Biochemist: Our target is a DUF1659 domain-containing protein from Bacillaceae, and our binder is a nanobody.

Target sequence: MAASEMVTGRKLVVVLYEGKDTDGKDIFRNQTFNVKYNSDIQSMYDAAAAIASLCNGNLSRVETTVTSHLFND

Starting nanobody: EVQLVESGGGLVQPGGSLTLSCAASGFTSTPLYMAWYRQAPGKKRELVAGISIGGRTLYMDSVKGRFTISRDNAKNSVYLQMNSLRAEDTAVYYCATLRITRNPDGGNDIEFLWGQGTLVTVSS

Here is the predicted structure of the unmutated complex.
Amino acid sequence: MAASEMVTGRKLVVVLYEGKDTDGKDIFRNQTFNVKYNSDIQSMYDAAAAIASLCNGNLSRVETTVTSHLFND
Amino acid sequence: EVQLVESGGGLVQPGGSLTLSCAASGFTSTPLYMAWYRQAPGKKRELVAGISIGGRTLYMDSVKGRFTISRDNAKNSVYLQMNSLRAEDTAVYYCATLRITRNPDGGNDIEFLWGQGTLVTVSS
């Protein structure tokens, strides 16, 4: 038997820079969305940029994570 | 089925004007964000202009003052008025929108959707 993988989901994380707090530390805010697991990388970045344009903060970075189930059959 | 259909492209002389239209169908709610992108041969697709549901707009620097984006939320339509056209504006123009679907368990699904494009050629 061999292990196999089934992708079950993907998240898009939009990280916004919102300035400094009263102690001078940078404030980051994450917004997390579900996307299709096979989403095109350019389309995910464009979506993140679109979301950032609706917010007061500046786009700092875009992250993605993939979740999978592992099986041994 | 959600669809985006662009129209209004064509051949125009430098200094001329065109209005692009995009109709969105199949949406259950008003799109949160609509935009125009363009892609010239051999170049990356680039954002030209975007507009939020509340009317907040953004433009790439090279089109500011020449292009105006607007939307009609009742028709789920977005428009791009292009004035003072230049040769470098020649491209396929794509309508795009951001679809957000709220899941029953509280999560949000998003999808960035594209039309098939309309060609704008600026040539003497």
């Amino acid at each position: 038997m061999a292990a196999s993988e089934m992708v079950t989901g993907r998240k898009l994380v939009v990280v916004l820079y919102e300035g400094k707090d009263t102690d001078g530390k940078d404030i980051f805010r994450n917004q997390t969305f579900n996307v299709k697991y096979n989403s095109d990388i350019q389309s995910m970045y464009d979506a993140a940029a679109a979301i950032a344009s609706l917010c007061n903060g500046n786009l700092s970075r875009v992250e993605t994570t993939v979740t999978s189930h592992l099986f041994n059959d | 089925e959600v669809q985006l259909v662009e129209s209004g492209g064509g051949l125009v002389q430098p200094g001329g004007s065109l209005t692009l239209s995009c109709a969105a169908s199949g949406f259950t709610s008003t799109p949160l964000y609509m935009a125009w992108y363009r892609q010239a041969p051999g170049k990356k697709r680039e954002l030209v202009a975007g507009i939020s549901i509340g009317g907040r707009t953004l433009y790439m620097d090279s089109v500011k003052g020449r292009f105006t984006i607007s939307r009609d939320n009742a028709k789920n339509s977005v428009y791009l008025q292009m004035n003072s056209l230049r040769a470098e504006d020649t491209a396929v123009y794509y309508c795009a929108t951001l679809r957000i679907t709220r899941n029953p368990d509280g999560g949000n699904d998003i999808e960035f959707l594209w039309g098939q494009g309309t060609l704008v050629t600026v040539s003497s």

How does the starting design sit?

Structural biologist: All structures and binding outcomes here are computed, not measured. Numbering is sequential along each chain, without an antibody scheme.

The binder's CDR3 loop runs along a target strand, where its N108 and I110 make backbone hydrogen bonds with target N34 and rest against F33. Binder Y33, Y37, R56, L98, F112 and W114 meet the target's helical stretch from S43 to L54.

Biochemist: What does I to P at position 110, in CDR3, do?

Structural biologist: Predicted affinity falls from the start. Besides pairing with target N34, isoleucine covers target F33 and I51. The candidate has no reliable pose, but proline lacks an amide hydrogen and constrains the backbone, so it probably disrupts the pairing.

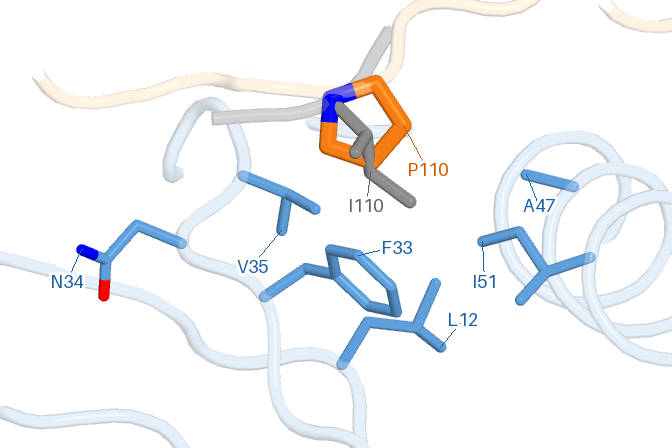
I to P at binder position 110 near target F33, N34 and I51, with the old side chain gray, the new one orange and target residues blue. Here and below, any dashes link polar atoms that lie close in one sampled model; only those that persist from model to model count as bonds in the text.

Biochemist: And N to E at position 108 with D to Q at 109, both in CDR3?

Structural biologist: That scores below the start. Both original residues hydrogen-bond to target N34, and the mutations shift a negative charge toward target F33. That may be unfavorable, but the new placement is uncertain, and neither mutation can be blamed alone.

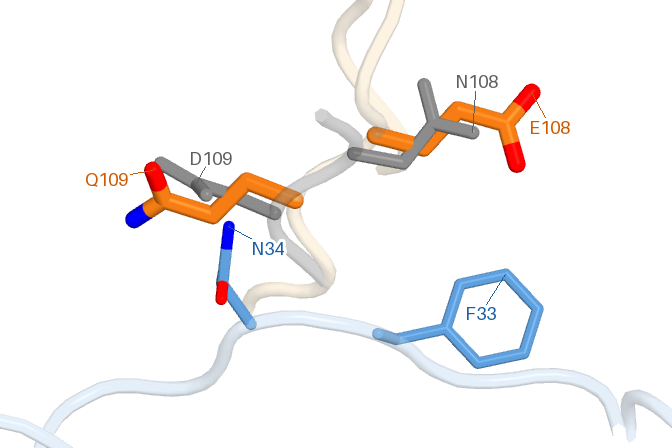
N to E at 108 and D to Q at 109, with target F33 and N34.

Biochemist: What about Y to N at position 33, in CDR1, with D to K at 109?

Structural biologist: The pair is predicted to be harmful. It removes a ring lying on target A50 and reverses a charge beside target N34. Either could matter, and no dependable pose emerges.

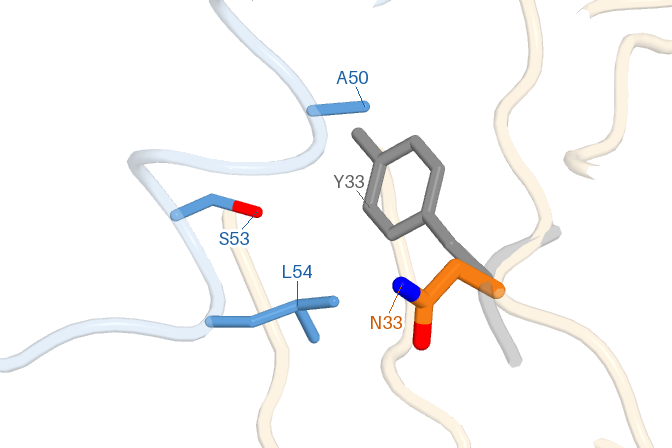
Y to N at 33, laid onto the earlier pose, with target A50, S53 and L54.

Biochemist: R to V at position 56, in CDR2, with N to K at 103, in CDR3?

Structural biologist: Predicted affinity falls relative to the start. Valine cannot reproduce arginine's hydrogen bond to the backbone of target S53, while binder N103 only grazes target N34. With the new contacts unresolved, the cause stays open.

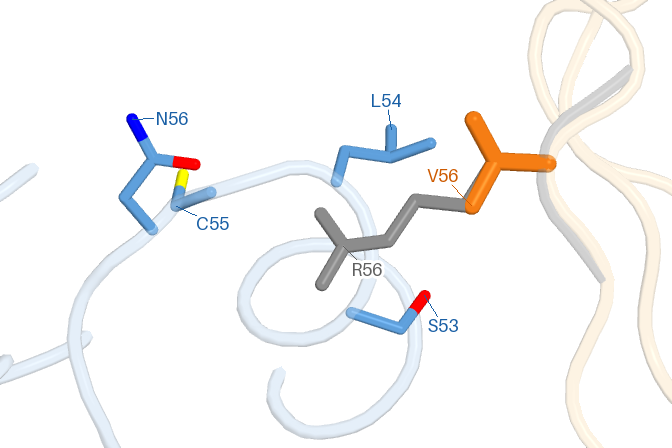
R to V at 56, laid onto the earlier pose, with target S53 and L54.

Biochemist: How does N to Q at position 108 fare?

Structural biologist: It scores about level with the start, which remains the current lead. The longer amide keeps the same contact with target F33 and backbone bond to N34, adding nothing new.

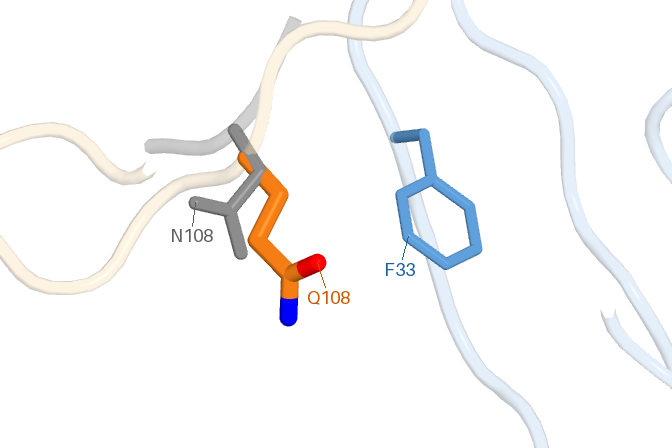
N to Q at 108, with target F33.

Biochemist: Y to D at position 33, with F to H at 112 in CDR3?

Structural biologist: This candidate scores below the current lead. The original rings lie against target A50, D46 and A47. More polar replacements may suit those alanines poorly, though the candidate cannot be placed with confidence.

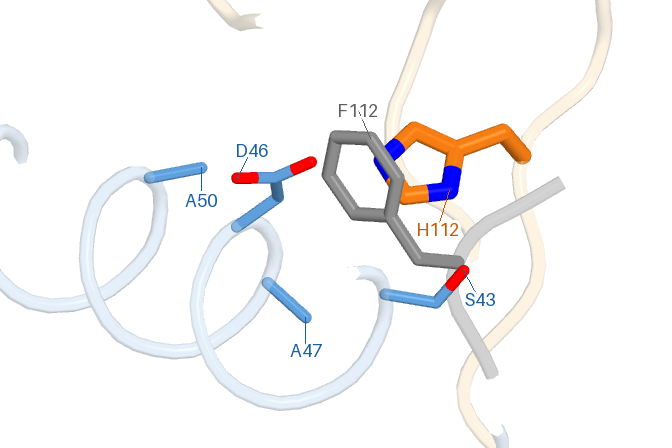
F to H at 112, with target D46, A47 and A50.

Biochemist: Then Y to V at position 33 with F to I at 112?

Structural biologist: Together they are predicted to be harmful. Both replacements are hydrophobic, but these smaller, branched side chains may not reach the helix as the rings do. There is no trustworthy pose to confirm that.

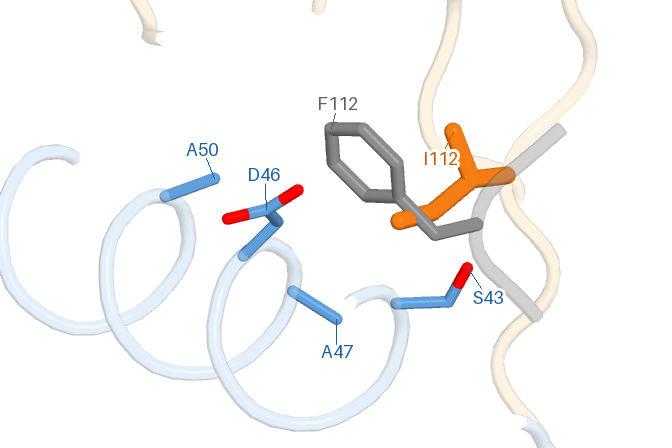
F to I at 112, with target D46, A47 and A50.

Biochemist: What happens with L to Y at position 98, in CDR3?

Structural biologist: Predicted affinity falls. Leucine fits against target A47 and I51, a nonpolar patch where tyrosine's ring and hydroxyl may be too bulky. Where tyrosine would sit is unclear.

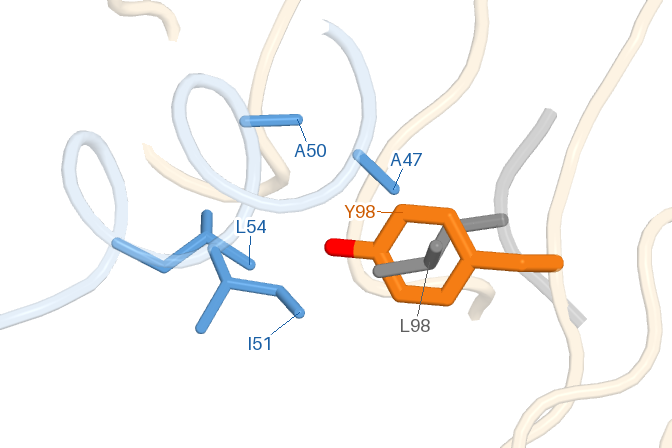
L to Y at 98, with target A47, A50 and I51.

Biochemist: And N to R at position 108?

Structural biologist: Predicted affinity rises, making this the current lead. Arginine keeps the contacts with target F33 and N34 and adds hydrogen bonds to target Q31 and the T32 backbone. Its long reach and several donors probably supply what glutamine does not. Binder Y33 also gains contact with target L54, and binder L98 with target A50.

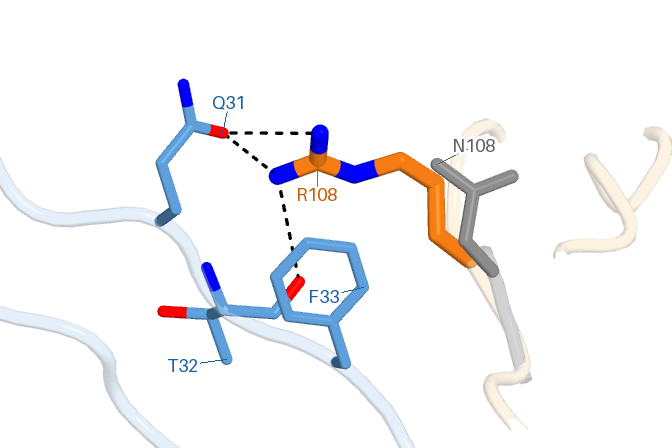
N to R at 108, with target Q31, T32 and F33.

Biochemist: What about F to W at position 112?

Structural biologist: It scores far above the current lead and is carried forward with R108. Like phenylalanine, tryptophan lies on target D46 and A47, but it also covers S43 and hydrogen-bonds to its backbone. The larger ring and its NH donor plausibly explain the gain.

Nearby, binder Y37 gains a hydrogen bond to target D46, while binder R45 loses a salt bridge to it. The newly gained contacts with target L54 and A50 also go.

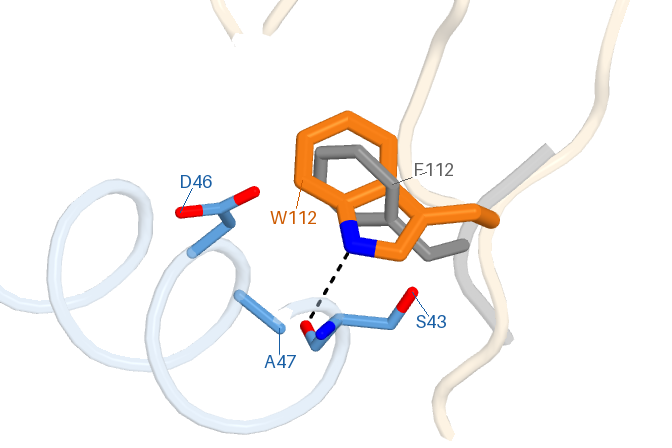
F to W at 112, with target S43, D46 and A47.

Biochemist: I to V at position 110, with E to Y at neighboring 111?

Structural biologist: The pair is predicted to be harmless, without a gain, and is not kept. Valine loses target I51 but retains F33 and the N34 backbone bond. Glutamate only brushes target K36 in the current lead, and tyrosine finds no lasting partner, so little seems at stake there.

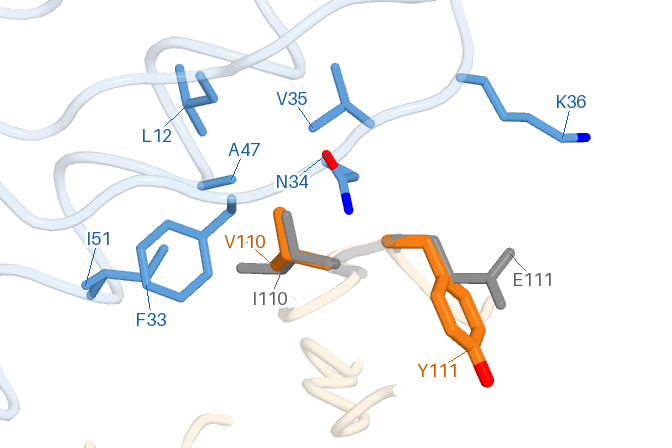
I to V at 110 and E to Y at 111, with target F33, K36 and I51.

Biochemist: R to H at position 108 with D to Q at 109?

Structural biologist: That scores below the current lead. Histidine keeps target F33 and N34 but loses the bonds to Q31 and T32. Glutamine touches target N34 without aspartate's hydrogen bond. Binder I100 also leaves target F33, and binder I110 trades target I51 for V35. Losing arginine's reach is a plausible cause, though not isolated here.

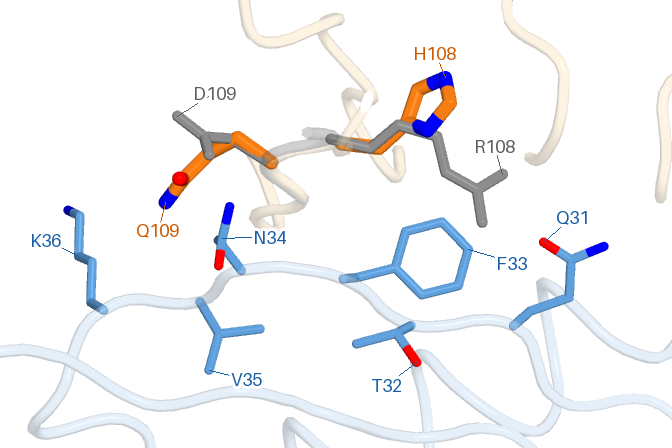
R to H at 108 and D to Q at 109, with target Q31 through K36.

Biochemist: And D to T at position 109 alone?

Structural biologist: Predicted affinity holds about steady, and aspartate stays. Threonine rests against target N34 instead of hydrogen-bonding, suggesting that bond is dispensable. Binder L47 gains contact with target D46, while binder R108 loses its bond to target T32.

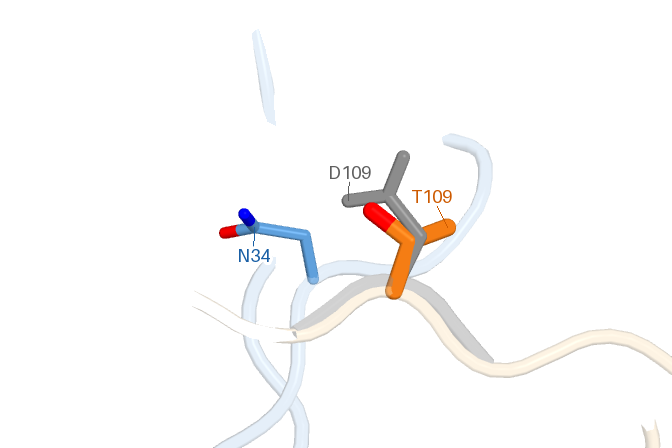
D to T at 109, with target N34.

Biochemist: How about R to K at position 56?

Structural biologist: It scores level with the current lead and is not adopted. Arginine now simply leans on target S53. Lysine, also long and positive, does likewise and adds a hydrogen bond to that residue's backbone, with no evident benefit.

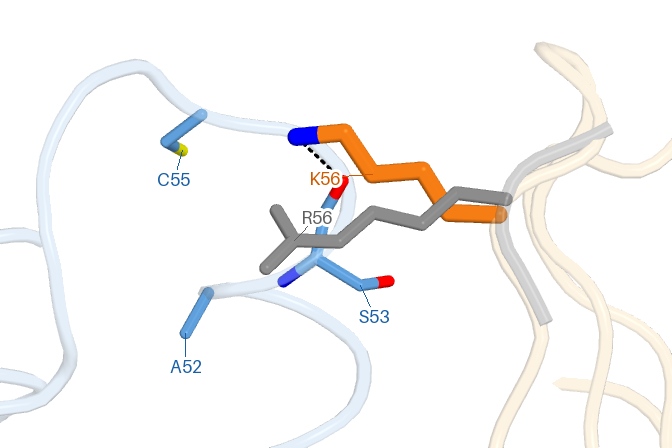
R to K at 56, with target A52, S53 and C55.

Biochemist: G to T at position 107, in CDR3, with I to A at 110?

Structural biologist: The pair is predicted to be helpful, and both join the current lead. Glycine has no stable contact, whereas threonine hydrogen-bonds to target N34. Alanine gives up target I51 but preserves F33 and the backbone pairing. Binder E111 settles against target K36, and binder R108 loses its bond to target T32. Threonine's new bond may contribute, but neither mutation is tested alone.

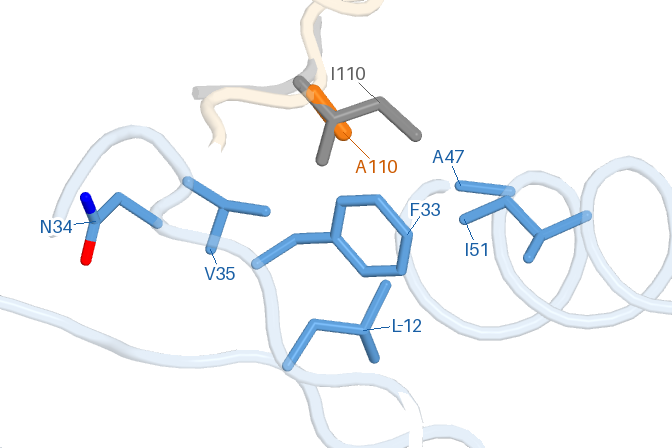
I to A at 110, with target F33, N34 and I51.

Biochemist: I to L at position 53, in CDR2, with W to S at 112?

Structural biologist: Predicted affinity falls sharply. Serine scarcely reaches target A47, giving up tryptophan's broad packing and its bond to target S43. Position 53 loses only a glancing contact with target L54, so the missing ring is the likelier cause, though the mutations come together. Binder Y37 also loses its hydrogen bond and R56 and E111 their packing, while binder Y33 gains target L54.

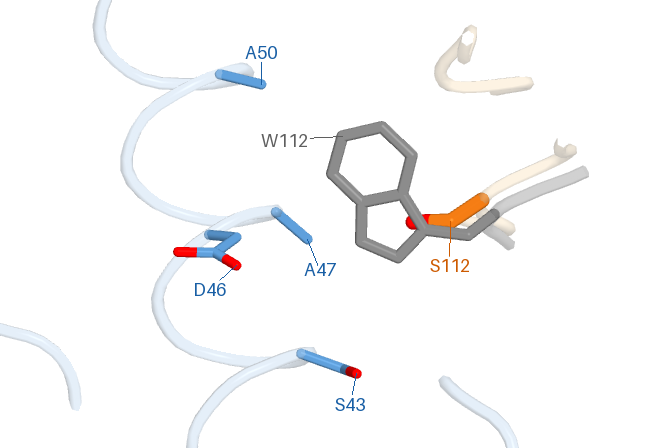
W to S at 112, with target S43, D46 and A47.

Biochemist: What does R to S at position 56 do?

Structural biologist: It is predicted to be harmless but no better, so arginine stays. The short serine loses touch with target S53, suggesting that this contact contributes little in the current lead.

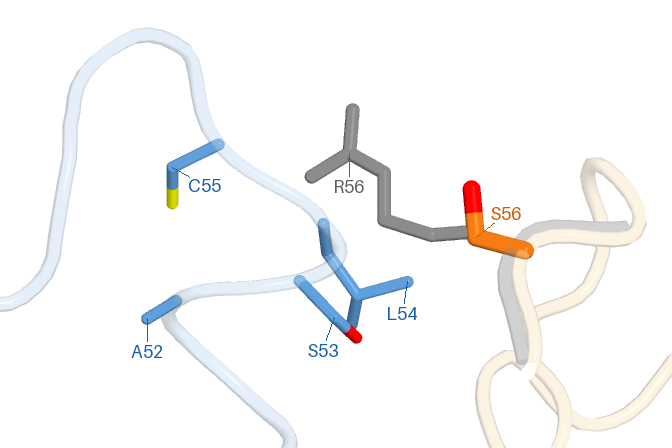
R to S at 56, with target A52, S53 and L54.

Biochemist: And D to T at position 109, now alongside T107 and A110?

Structural biologist: Predicted affinity is essentially unchanged, and the current lead stands. The hydrogen bond to target N34 gives way to a faint contact, again suggesting that aspartate is not essential.

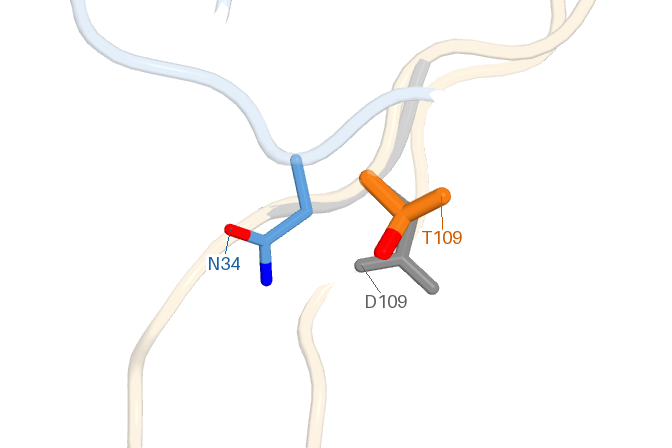
D to T at 109, beside target N34.

Biochemist: Which design ranks highest overall?

Structural biologist: The one combining G to T at position 107, N to R at 108, I to A at 110 and F to W at 112. It scores far above the start, with a confidently predicted interface.

Its sequence: EVQLVESGGGLVQPGGSLTLSCAASGFTSTPLYMAWYRQAPGKKRELVAGISIGGRTLYMDSVKGRFTISRDNAKNSVYLQMNSLRAEDTAVYYCATLRITRNPDGTRDAEWLWGQGTLVTVSS

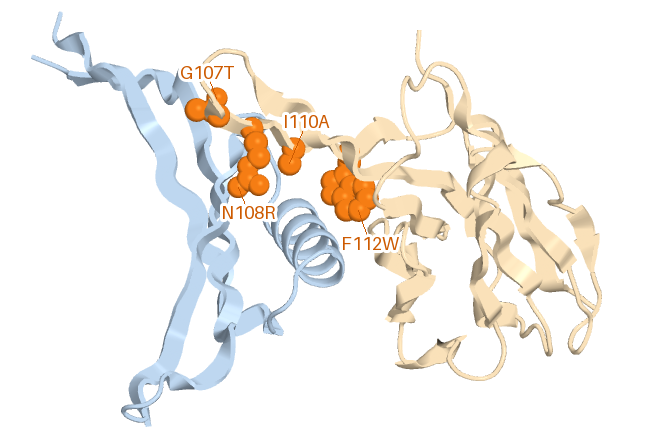
The whole final complex, with the target pale blue, the binder pale orange and side chains that differ from the start as orange spheres.

Biochemist: So what does this target want from a binder?

Structural biologist: The predictions favor a CDR3 that grips both helix and strand. On the helix, that means tryptophan at binder position 112, covering target S43, D46 and A47, with leucine at 98 against target A47 and I51. Binder Y33 and Y37 add supporting contacts, though neither is tested alone.

On the strand, they favor backbone pairing with target N34 from binder positions 108 and 110, with arginine at 108 reaching target Q31. Threonine at 107 with alanine at 110 is favored as a pair. Binder position 56 tolerates lysine or serine, and 109 tolerates threonine.

They argue against proline at 110, tyrosine at 98 and, on the evidence of paired mutations, glutamate or histidine at 108 and smaller replacements for the rings at 33 and 112.